# Fitting a nanobody to the strands of LSm5

The site on the U6 snRNA-associated Sm-like protein LSm5 from Schistocerca mixes oily side chains with polar ones along its strands and loops. A binder has to cover the leucines and phenylalanines without cutting the neighbouring amide and carboxylate groups off from hydrogen-bond partners. Every structure and binding change described here is a computational prediction, not an observation.

Target sequence: MSASVATNPSTLLPLELVDKCIGSRIHIIMKNDKEIVGTLLGFDDFVNMLLEDVTEYESTPEGRRITKLDQILLNGNNITMLVPGGDMPDA

Starting nanobody: DVQLVESGGGLVQPGGSLRLSCAASESIFRGSIMAWYRQGPGEQRELVAVITSNGRAAYADSVKGRFTISRDNAKNMVYLLMSNLRPEDTAVYYCNRFGGSPWGQGTQVTVSS

Predicted structure:
């Protein structure tokens, strides 16, 4: 099992703790093989997320493509996983 | 105390335009990211557009290029200019602070010939 504790609900980051990450860096794994790192400006009950100072990483057969964006709006339906970053608060 | 009031909805033909307005209380509006949502018949409420306190906008893919969100910070107003309307845009439209509650009553937009 490569995801050692991924199936245990007590080890997943609750959305209440994501609220405490507003203003902090967050890593987002998308369904389309993109990773998004950005500062979380806010999110809603549908897990739509607005980020700024965004770096987008895409793995392609030719290598990793990196794109910088000022601001993006992510639809919650396209998010596979929220990955806690080094800046995510633990409270 | 009334916190959010949406207006400007109505019946419009396909291809037409409407401008929705949202009056928000100062406590909701000041410093906030504001948003428009919509809920069609039998559907979940979905995000349409957001605008930051300094006026930077972002849109759902389904409305990019047709809708424009704007705000007037002096009047605590948020607007949604809807152009090239389609029948699938028929919904009750709600404004709110992004991630906020409670909700206003919304304003009905019906796109039909």

Numbering is sequential along each chain and follows no antibody scheme. At the start, the binder's Ile33 (CDR1), Val50 and Arg56 (CDR2) and Phe98 (CDR3) lie against the target, helped by framework residues Tyr37, Arg45 and Leu47. Each variant is built on the working design, the best so far, and its changes are dropped unless they improve on it.

## Variant 1: R56M, A58G, F98Y

The binder's Arg56 rests on target Gln71, and Ala58 grazes Leu50, Gln71 and Leu73. Its Phe98 covers target Gly42, Phe43, Asp44, Asn48 and Met49. With these changes, predicted binding comes out far weaker than for the working design. No reliable pose emerges. Tyrosine's hydroxyl may be costly to bury, though the other changes could also be responsible.

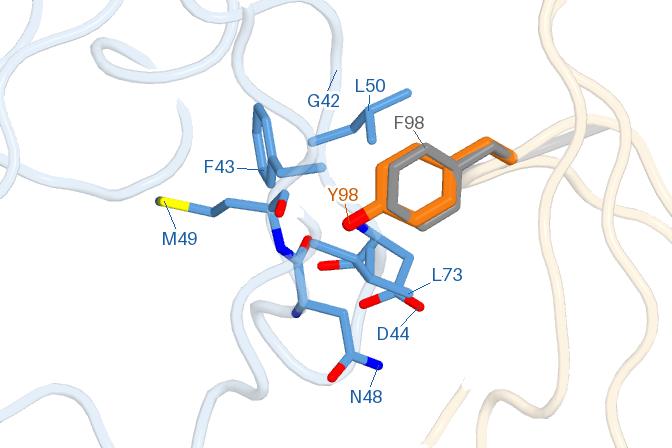
F98Y near target Gly42 to Asp44, overlaid on the earlier pose, with the old side chain gray, the new one orange and target residues blue. Each close-up shows one of several predicted models, with close polar atoms joined by dashes; the text follows the consensus of the predictions, so the two can differ.

## Variant 2: V50D, R56H, F98Y

The binder's Val50, which sits on target Leu50 and Leu73, changes along with Arg56 and Phe98. Against the working design, the trio is predicted to leave a far poorer binder. Its placement is uncertain, but a carboxylate facing leucines would plausibly lose water without gaining a partner.

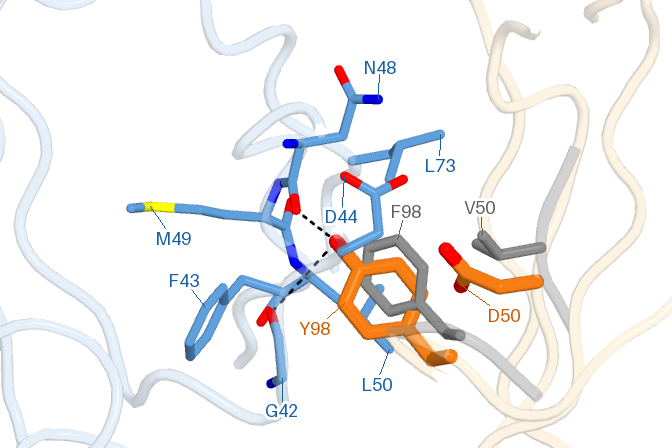
F98Y and V50D with target Phe43, Leu50 and Leu73.

## Variant 3: R56N, A58S, F98L

Small polar residues replace the binder's Arg56 and Ala58 beside target Gln71, and leucine replaces the ring over target Phe43. The variant is predicted to associate less readily than the working design. No dependable contacts are available, though leucine may offer the strand too little flat surface.

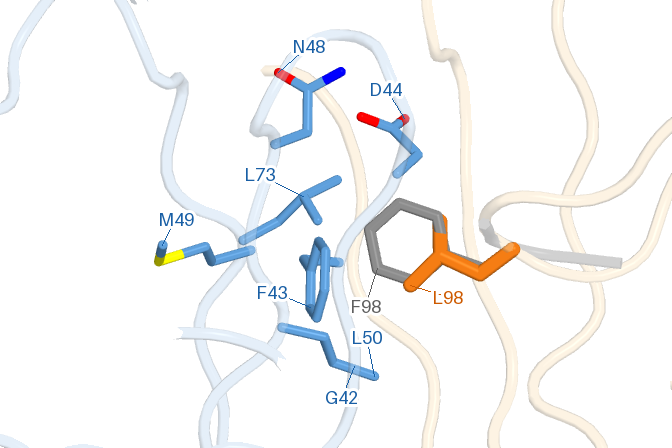
F98L with target Gly42, Phe43 and Asp44.

## Variant 4: A57D, Y59E, G99Y

All three binder residues are peripheral: Ala57 brushes target Gln71, Tyr59 brushes Leu73, and Gly99 brushes Phe43 and Asp44. Computed binding comes out far weaker. The complex has no settled geometry. Added negative charge or a bulky ring at 99 could each be at fault.

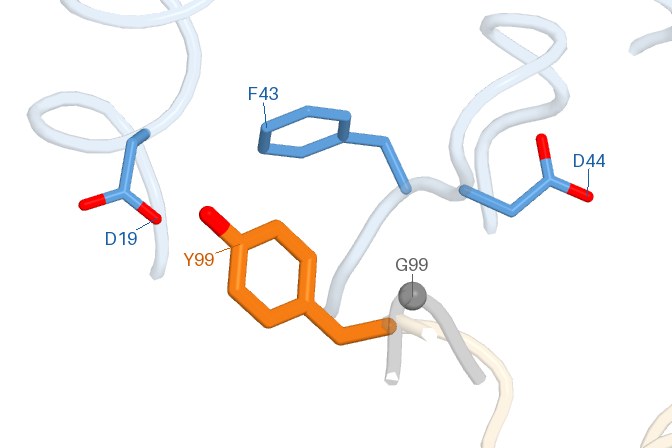
G99Y with target Asp19, Phe43 and Asp44.

## Variant 5: I33F, A58V, G99S

The binder's Ile33 nestles against target Leu41 and Leu50, while Ala58 and Gly99 make only glancing contact. These changes are predicted to leave a poorer binder.

Phe33 merely skims target Gly42 and Leu50, and Ser99 skims Asp44. Val58 gains a hold on target Leu50, but the binder's Val50 loses its own. The larger side chains seem to rearrange the packing around that leucine without improving it.

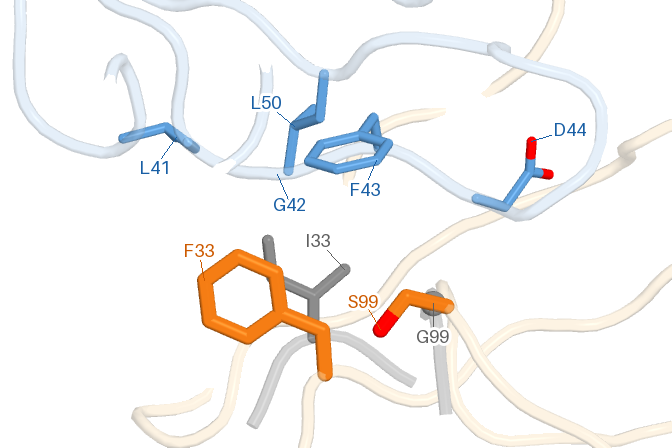
I33F and G99S with target Leu41, Asp44 and Leu50.

## Variant 6: I33V, Y59A, G99K

The binder's Ile33, on target Leu41 and Leu50, shrinks, as does Tyr59 beside Leu73. Gly99, near target Asp44, becomes lysine. The variant is expected to associate far less readily. Without a trustworthy pose, nothing shows the lysine finding a salt bridge, and the two trimmed side chains may give up useful surface.

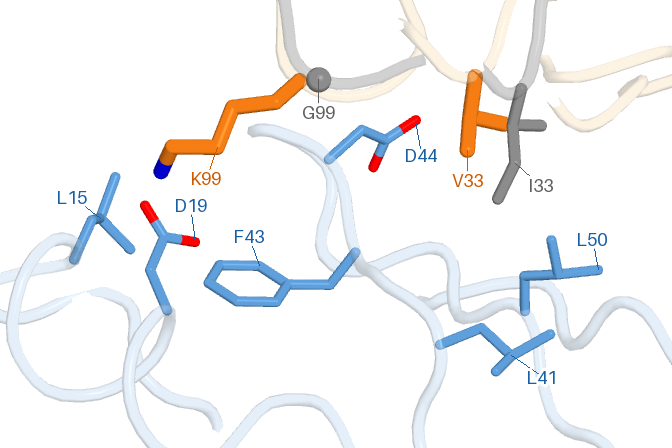
I33V and G99K with target Asp19, Leu41, Asp44 and Leu50.

## Variant 7: V50M, A58F, F98M

The binder's Val50 and Ala58, both facing target Leu50 and Leu73, grow larger, and Phe98 on the Gly42 strand becomes methionine. Predicted binding comes out far weaker. The placement is unresolved, but all the new residues are hydrophobic, which suggests that oiliness cannot substitute for shape.

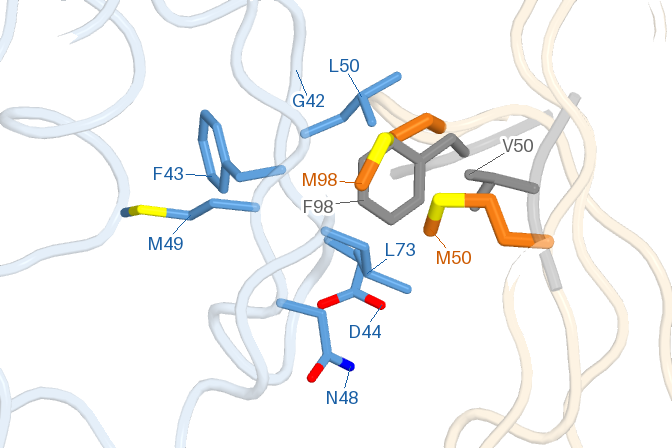
F98M and V50M with target Phe43, Leu50 and Leu73.

## Variant 8: V50I, A57P, F98Y

The binder's Val50 gains a carbon against target Leu50 and Leu73, Ala57 near Gln71 becomes proline, and Phe98 over Phe43 gains a hydroxyl. The set is predicted to leave a far poorer binder. No credible pose results. Tyr98 is a recurring suspect, but it has never been changed alone.

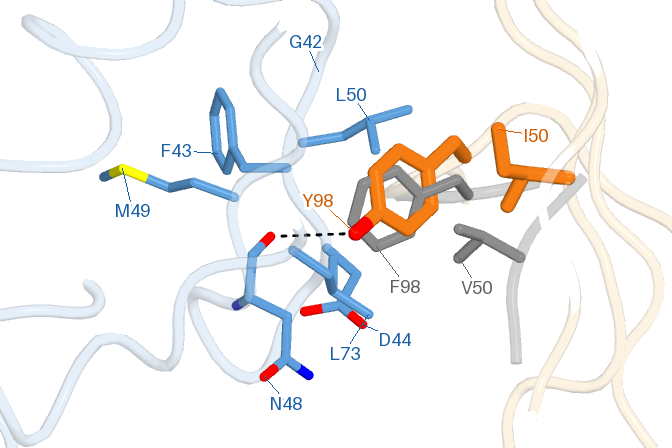
F98Y and V50I with target Asp44, Leu50 and Leu73.

## Variant 9: T52M, A57Q, F98Y

The binder's Thr52 lightly meets target Leu50 and Gln71, Ala57 grazes Gln71, and Phe98 spans the Gly42 strand. This variant is computed to associate far less readily. Again the complex is undefined. The same result with different companion changes strengthens the suspicion of Tyr98.

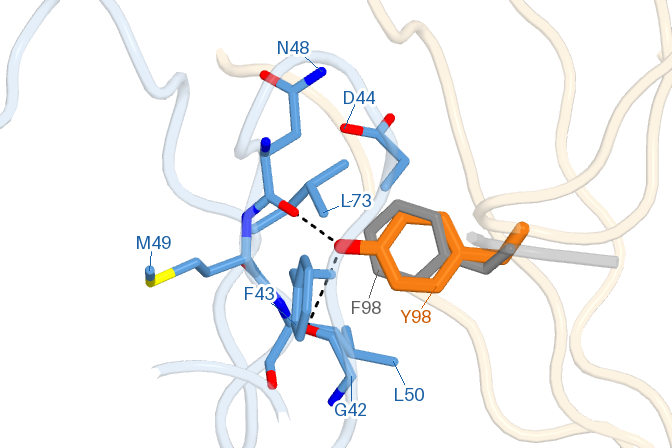
F98Y with target Gly42, Phe43, Asp44 and Asn48.

## Variant 10: A57P, A58E, G99S

These binder residues make only light contact: Ala57 with target Gln71, Ala58 with Leu50, Gln71 and Leu73, and Gly99 with Phe43 and Asp44. With the three changes, predicted binding comes out stronger, and the variant becomes the working design.

Glu58 lies along target Leu50, Gln71, Ile72 and Leu73 and hydrogen-bonds to Gln71. Its methylene groups can cover oily surface while its carboxylate stays available to a polar partner. Pro57 still only grazes Gln71 but may stiffen CDR2, and Ser99 just brushes Phe43. The contacts point to Glu58, although its contribution is not isolated.

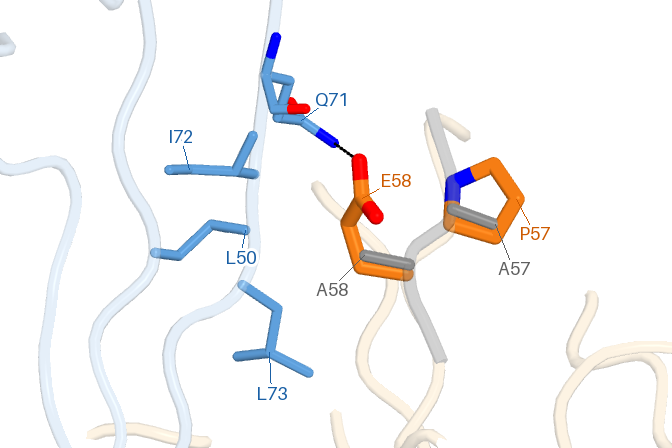
A58E and A57P with target Leu50, Gln71, Ile72 and Leu73.

## Variant 11: I33V, Y59V, S99N

The binder's Ile33 bridges target Leu41 and Leu50, while Tyr59 skims Leu73 and Ser99 skims Phe43. Against the new working design, the changes are predicted to leave a far poorer binder.

Val33 keeps Leu50 but loses Leu41, Val59 still brushes Leu73, and Asn99 now presses on Phe43. The shorter reach at 33 may matter, though the contacts hardly explain so large a drop.

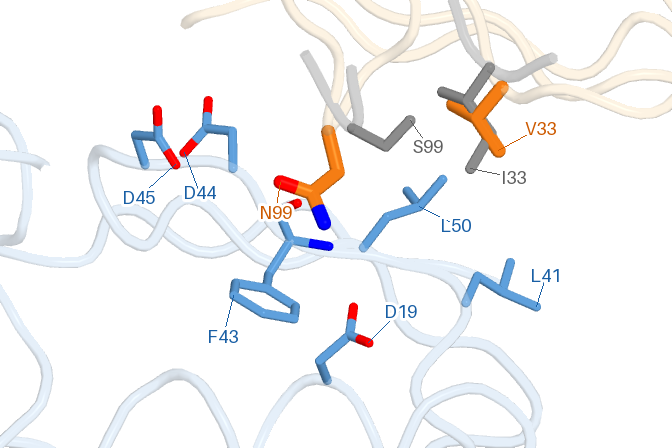
S99N and I33V with target Leu41, Phe43 and Leu50.

## Variant 12: I33M, E58V, F98P

Three well-seated binder residues change: Ile33 on target Leu41 and Leu50, Glu58 bonded to Gln71, and Phe98 on Gly42, Phe43, Asp44 and Asn48. The variant is predicted to associate far less readily. No reliable pose is found. Valine cannot make the side-chain hydrogen bond, and proline may distort CDR3 as well as removing its aromatic ring.

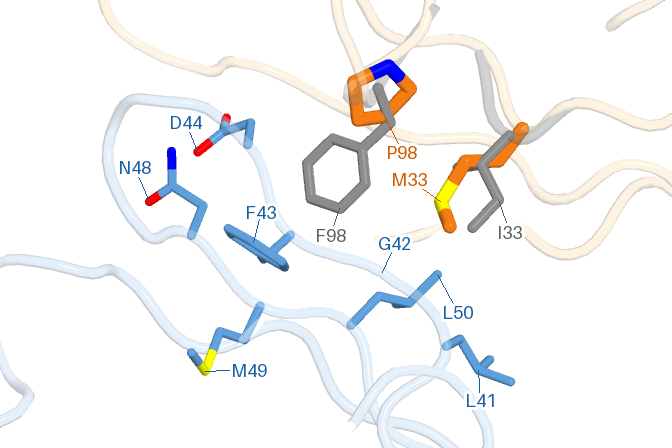
F98P and I33M, overlaid on the earlier pose, with target Leu41, Phe43 and Leu50.

## Variant 13: R56H, E58D, F98V

The binder's Arg56 and Glu58 both engage target Gln71, and Phe98 reaches from Gly42 to Asn48. With these replacements, computed binding comes out weaker.

His56 and Asp58 both hydrogen-bond to Gln71, and the binder's Trp103 newly meets target Phe46. However, Asp58 packs only on Leu73, and Val98 no longer reaches Asn48. The extra hydrogen bond apparently fails to repay the lost coverage.

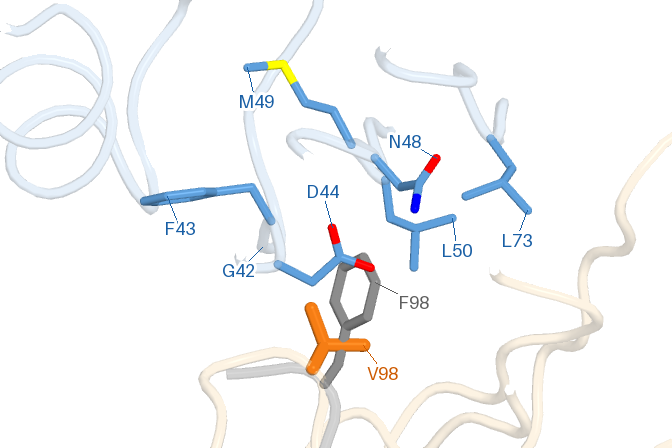
F98V with target Gly42, Phe43, Asp44 and Asn48.

## Variant 14: V50W, T52S, F98V

Tryptophan replaces the binder's Val50 at the target's leucine patch, Thr52 loses a methyl near Leu50 and Gln71, and Phe98 over Phe43 shrinks. The combination is predicted to leave a far poorer binder. Its pose is uncertain, but an indole probably overfills a space suited to valine.

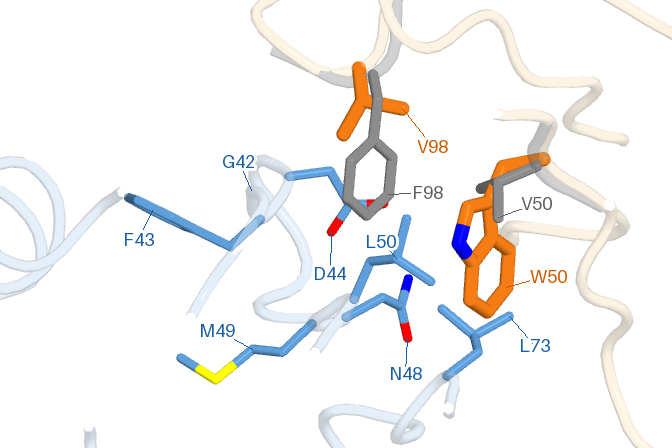
F98V and V50W, overlaid on the earlier pose, with target Phe43, Leu50 and Leu73.

## Variant 15: I33K, Y59I, F98Y

The binder's Ile33, against target Leu41 and Leu50, takes a charge, while Tyr59 beside Leu73 and Phe98 over Phe43 also change. The variant is expected to associate far less readily. As with every Tyr98 variant, no firm pose appears, and a lysine among leucines may add its own penalty.

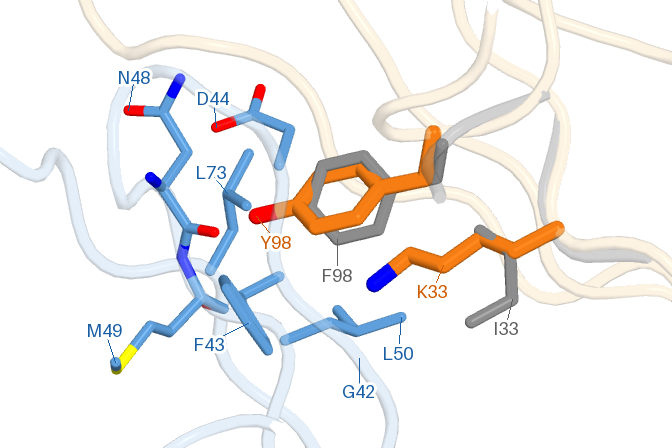
F98Y and I33K, overlaid on the earlier pose, with target Phe43, Asp44 and Leu50.

## Variant 16: I33T, E58D, F98L

Smaller residues replace the binder's Ile33 on target Leu41 and Leu50, Glu58 along Gln71 to Leu73, and Phe98 on the Gly42 strand. Predicted binding comes out weaker.

Thr33 only grazes Leu50, and Leu98 holds just Gly42 and Phe43. Asp58 again keeps the Gln71 bond and Leu73 but gives up Leu50 and Ile72. Each side chain covers less, which probably accounts for the decline.

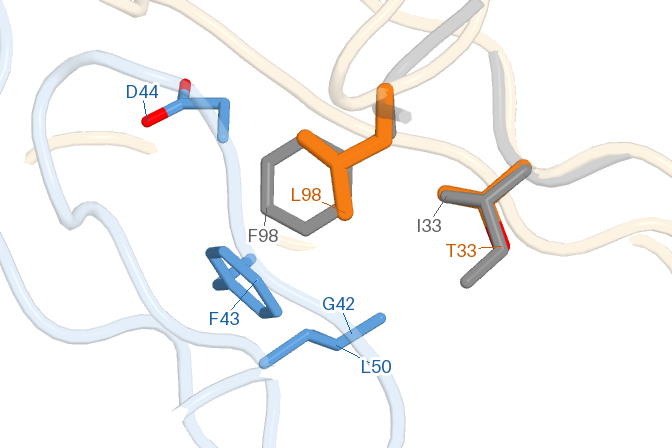
F98L and I33T with target Gly42, Phe43 and Leu50, the old binder overlaid on the new pose.

## Variant 17: T52M, E58K, S99T

The binder's Glu58, bonded to target Gln71, reverses charge, while Thr52 near Leu50 and Ser99 near Phe43 grow. These changes are predicted to leave a far poorer binder.

Lys58 bonds to the backbone of Gln71 and packs on Gln71 and Leu73, but loses Leu50 and Ile72. Met52 takes up Leu50, Thr99 still grazes Phe43, and the binder's Ile33 slips off target Leu41. Length alone seems insufficient at 58, although Met52 could also be disturbing the fit.

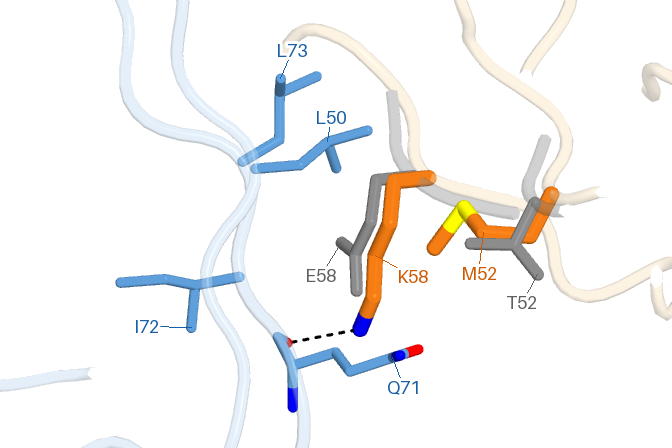
E58K and T52M with target Leu50, Gln71, Ile72 and Leu73.

## Variant 18: S32N, Y59F, S99G

The binder's Ser32 has no lasting target contact, Tyr59 skims target Leu73, and Ser99 skims Phe43. The variant is predicted to associate more readily, and it becomes the working design.

Asn32 remains out of contact, Phe59 still skims Leu73, and the restored Gly99 brushes Asp44 as well as Phe43. Such small differences do not explain the gain, and no single change can take credit.

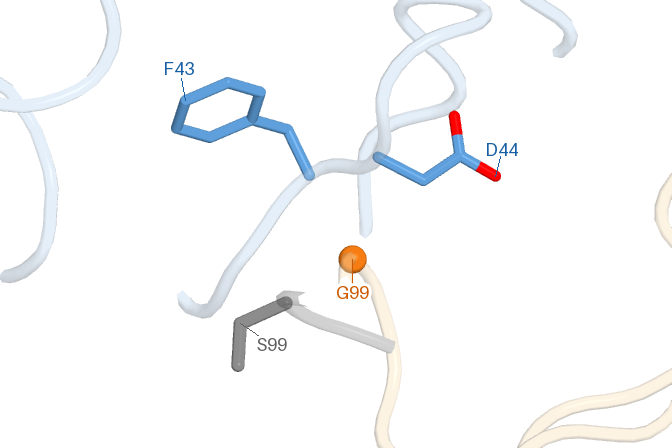
S99G with target Phe43 and Asp44.

## What the target asks of a binder

Variant 18 is the best design overall, carrying S32N, A57P, A58E and Y59F relative to the start. Its predicted binding is far stronger than the starting nanobody's, with moderate confidence in the modelled interface.

Final nanobody: DVQLVESGGGLVQPGGSLRLSCAASESIFRGNIMAWYRQGPGEQRELVAVITSNGRPEFADSVKGRFTISRDNAKNMVYLLMSNLRPEDTAVYYCNRFGGSPWGQGTQVTVSS

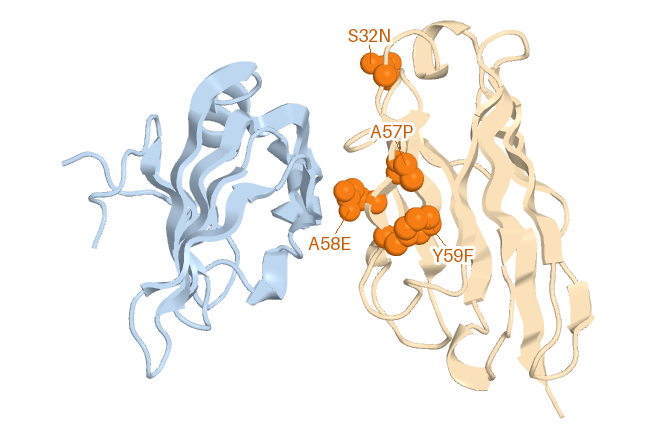
The whole final complex, with the target pale blue, the binder pale orange and side chains that differ from the start as orange spheres.

The predictions favor compact, branched hydrophobic residues on the target's leucines: binder Ile33 on Leu41 and Leu50, and Val50 on Leu50. They favor Phe98 across target Gly42, Phe43, Asp44 and Asn48. At binder position 58 they favor glutamate, which combines a hydrogen bond to target Gln71 with packing on Leu50, Ile72 and Leu73, while Arg56 also rests on Gln71.

The binder's framework contributes too, though it was never varied. Tyr37 hydrogen-bonds to target Asp44 and lies against Phe46, and Leu47 meets Asn48 and Leu73. At the binder's rim, the favored designs have proline at 57, an aromatic ring at 59 and glycine or serine at 99.

Because changes always came in groups, the cautions are inferences. The predictions argue against charge or altered size at 33 and 50, aspartate or lysine in place of Glu58, larger residues at 99, and any tested replacement of Phe98, even the closely related tyrosine.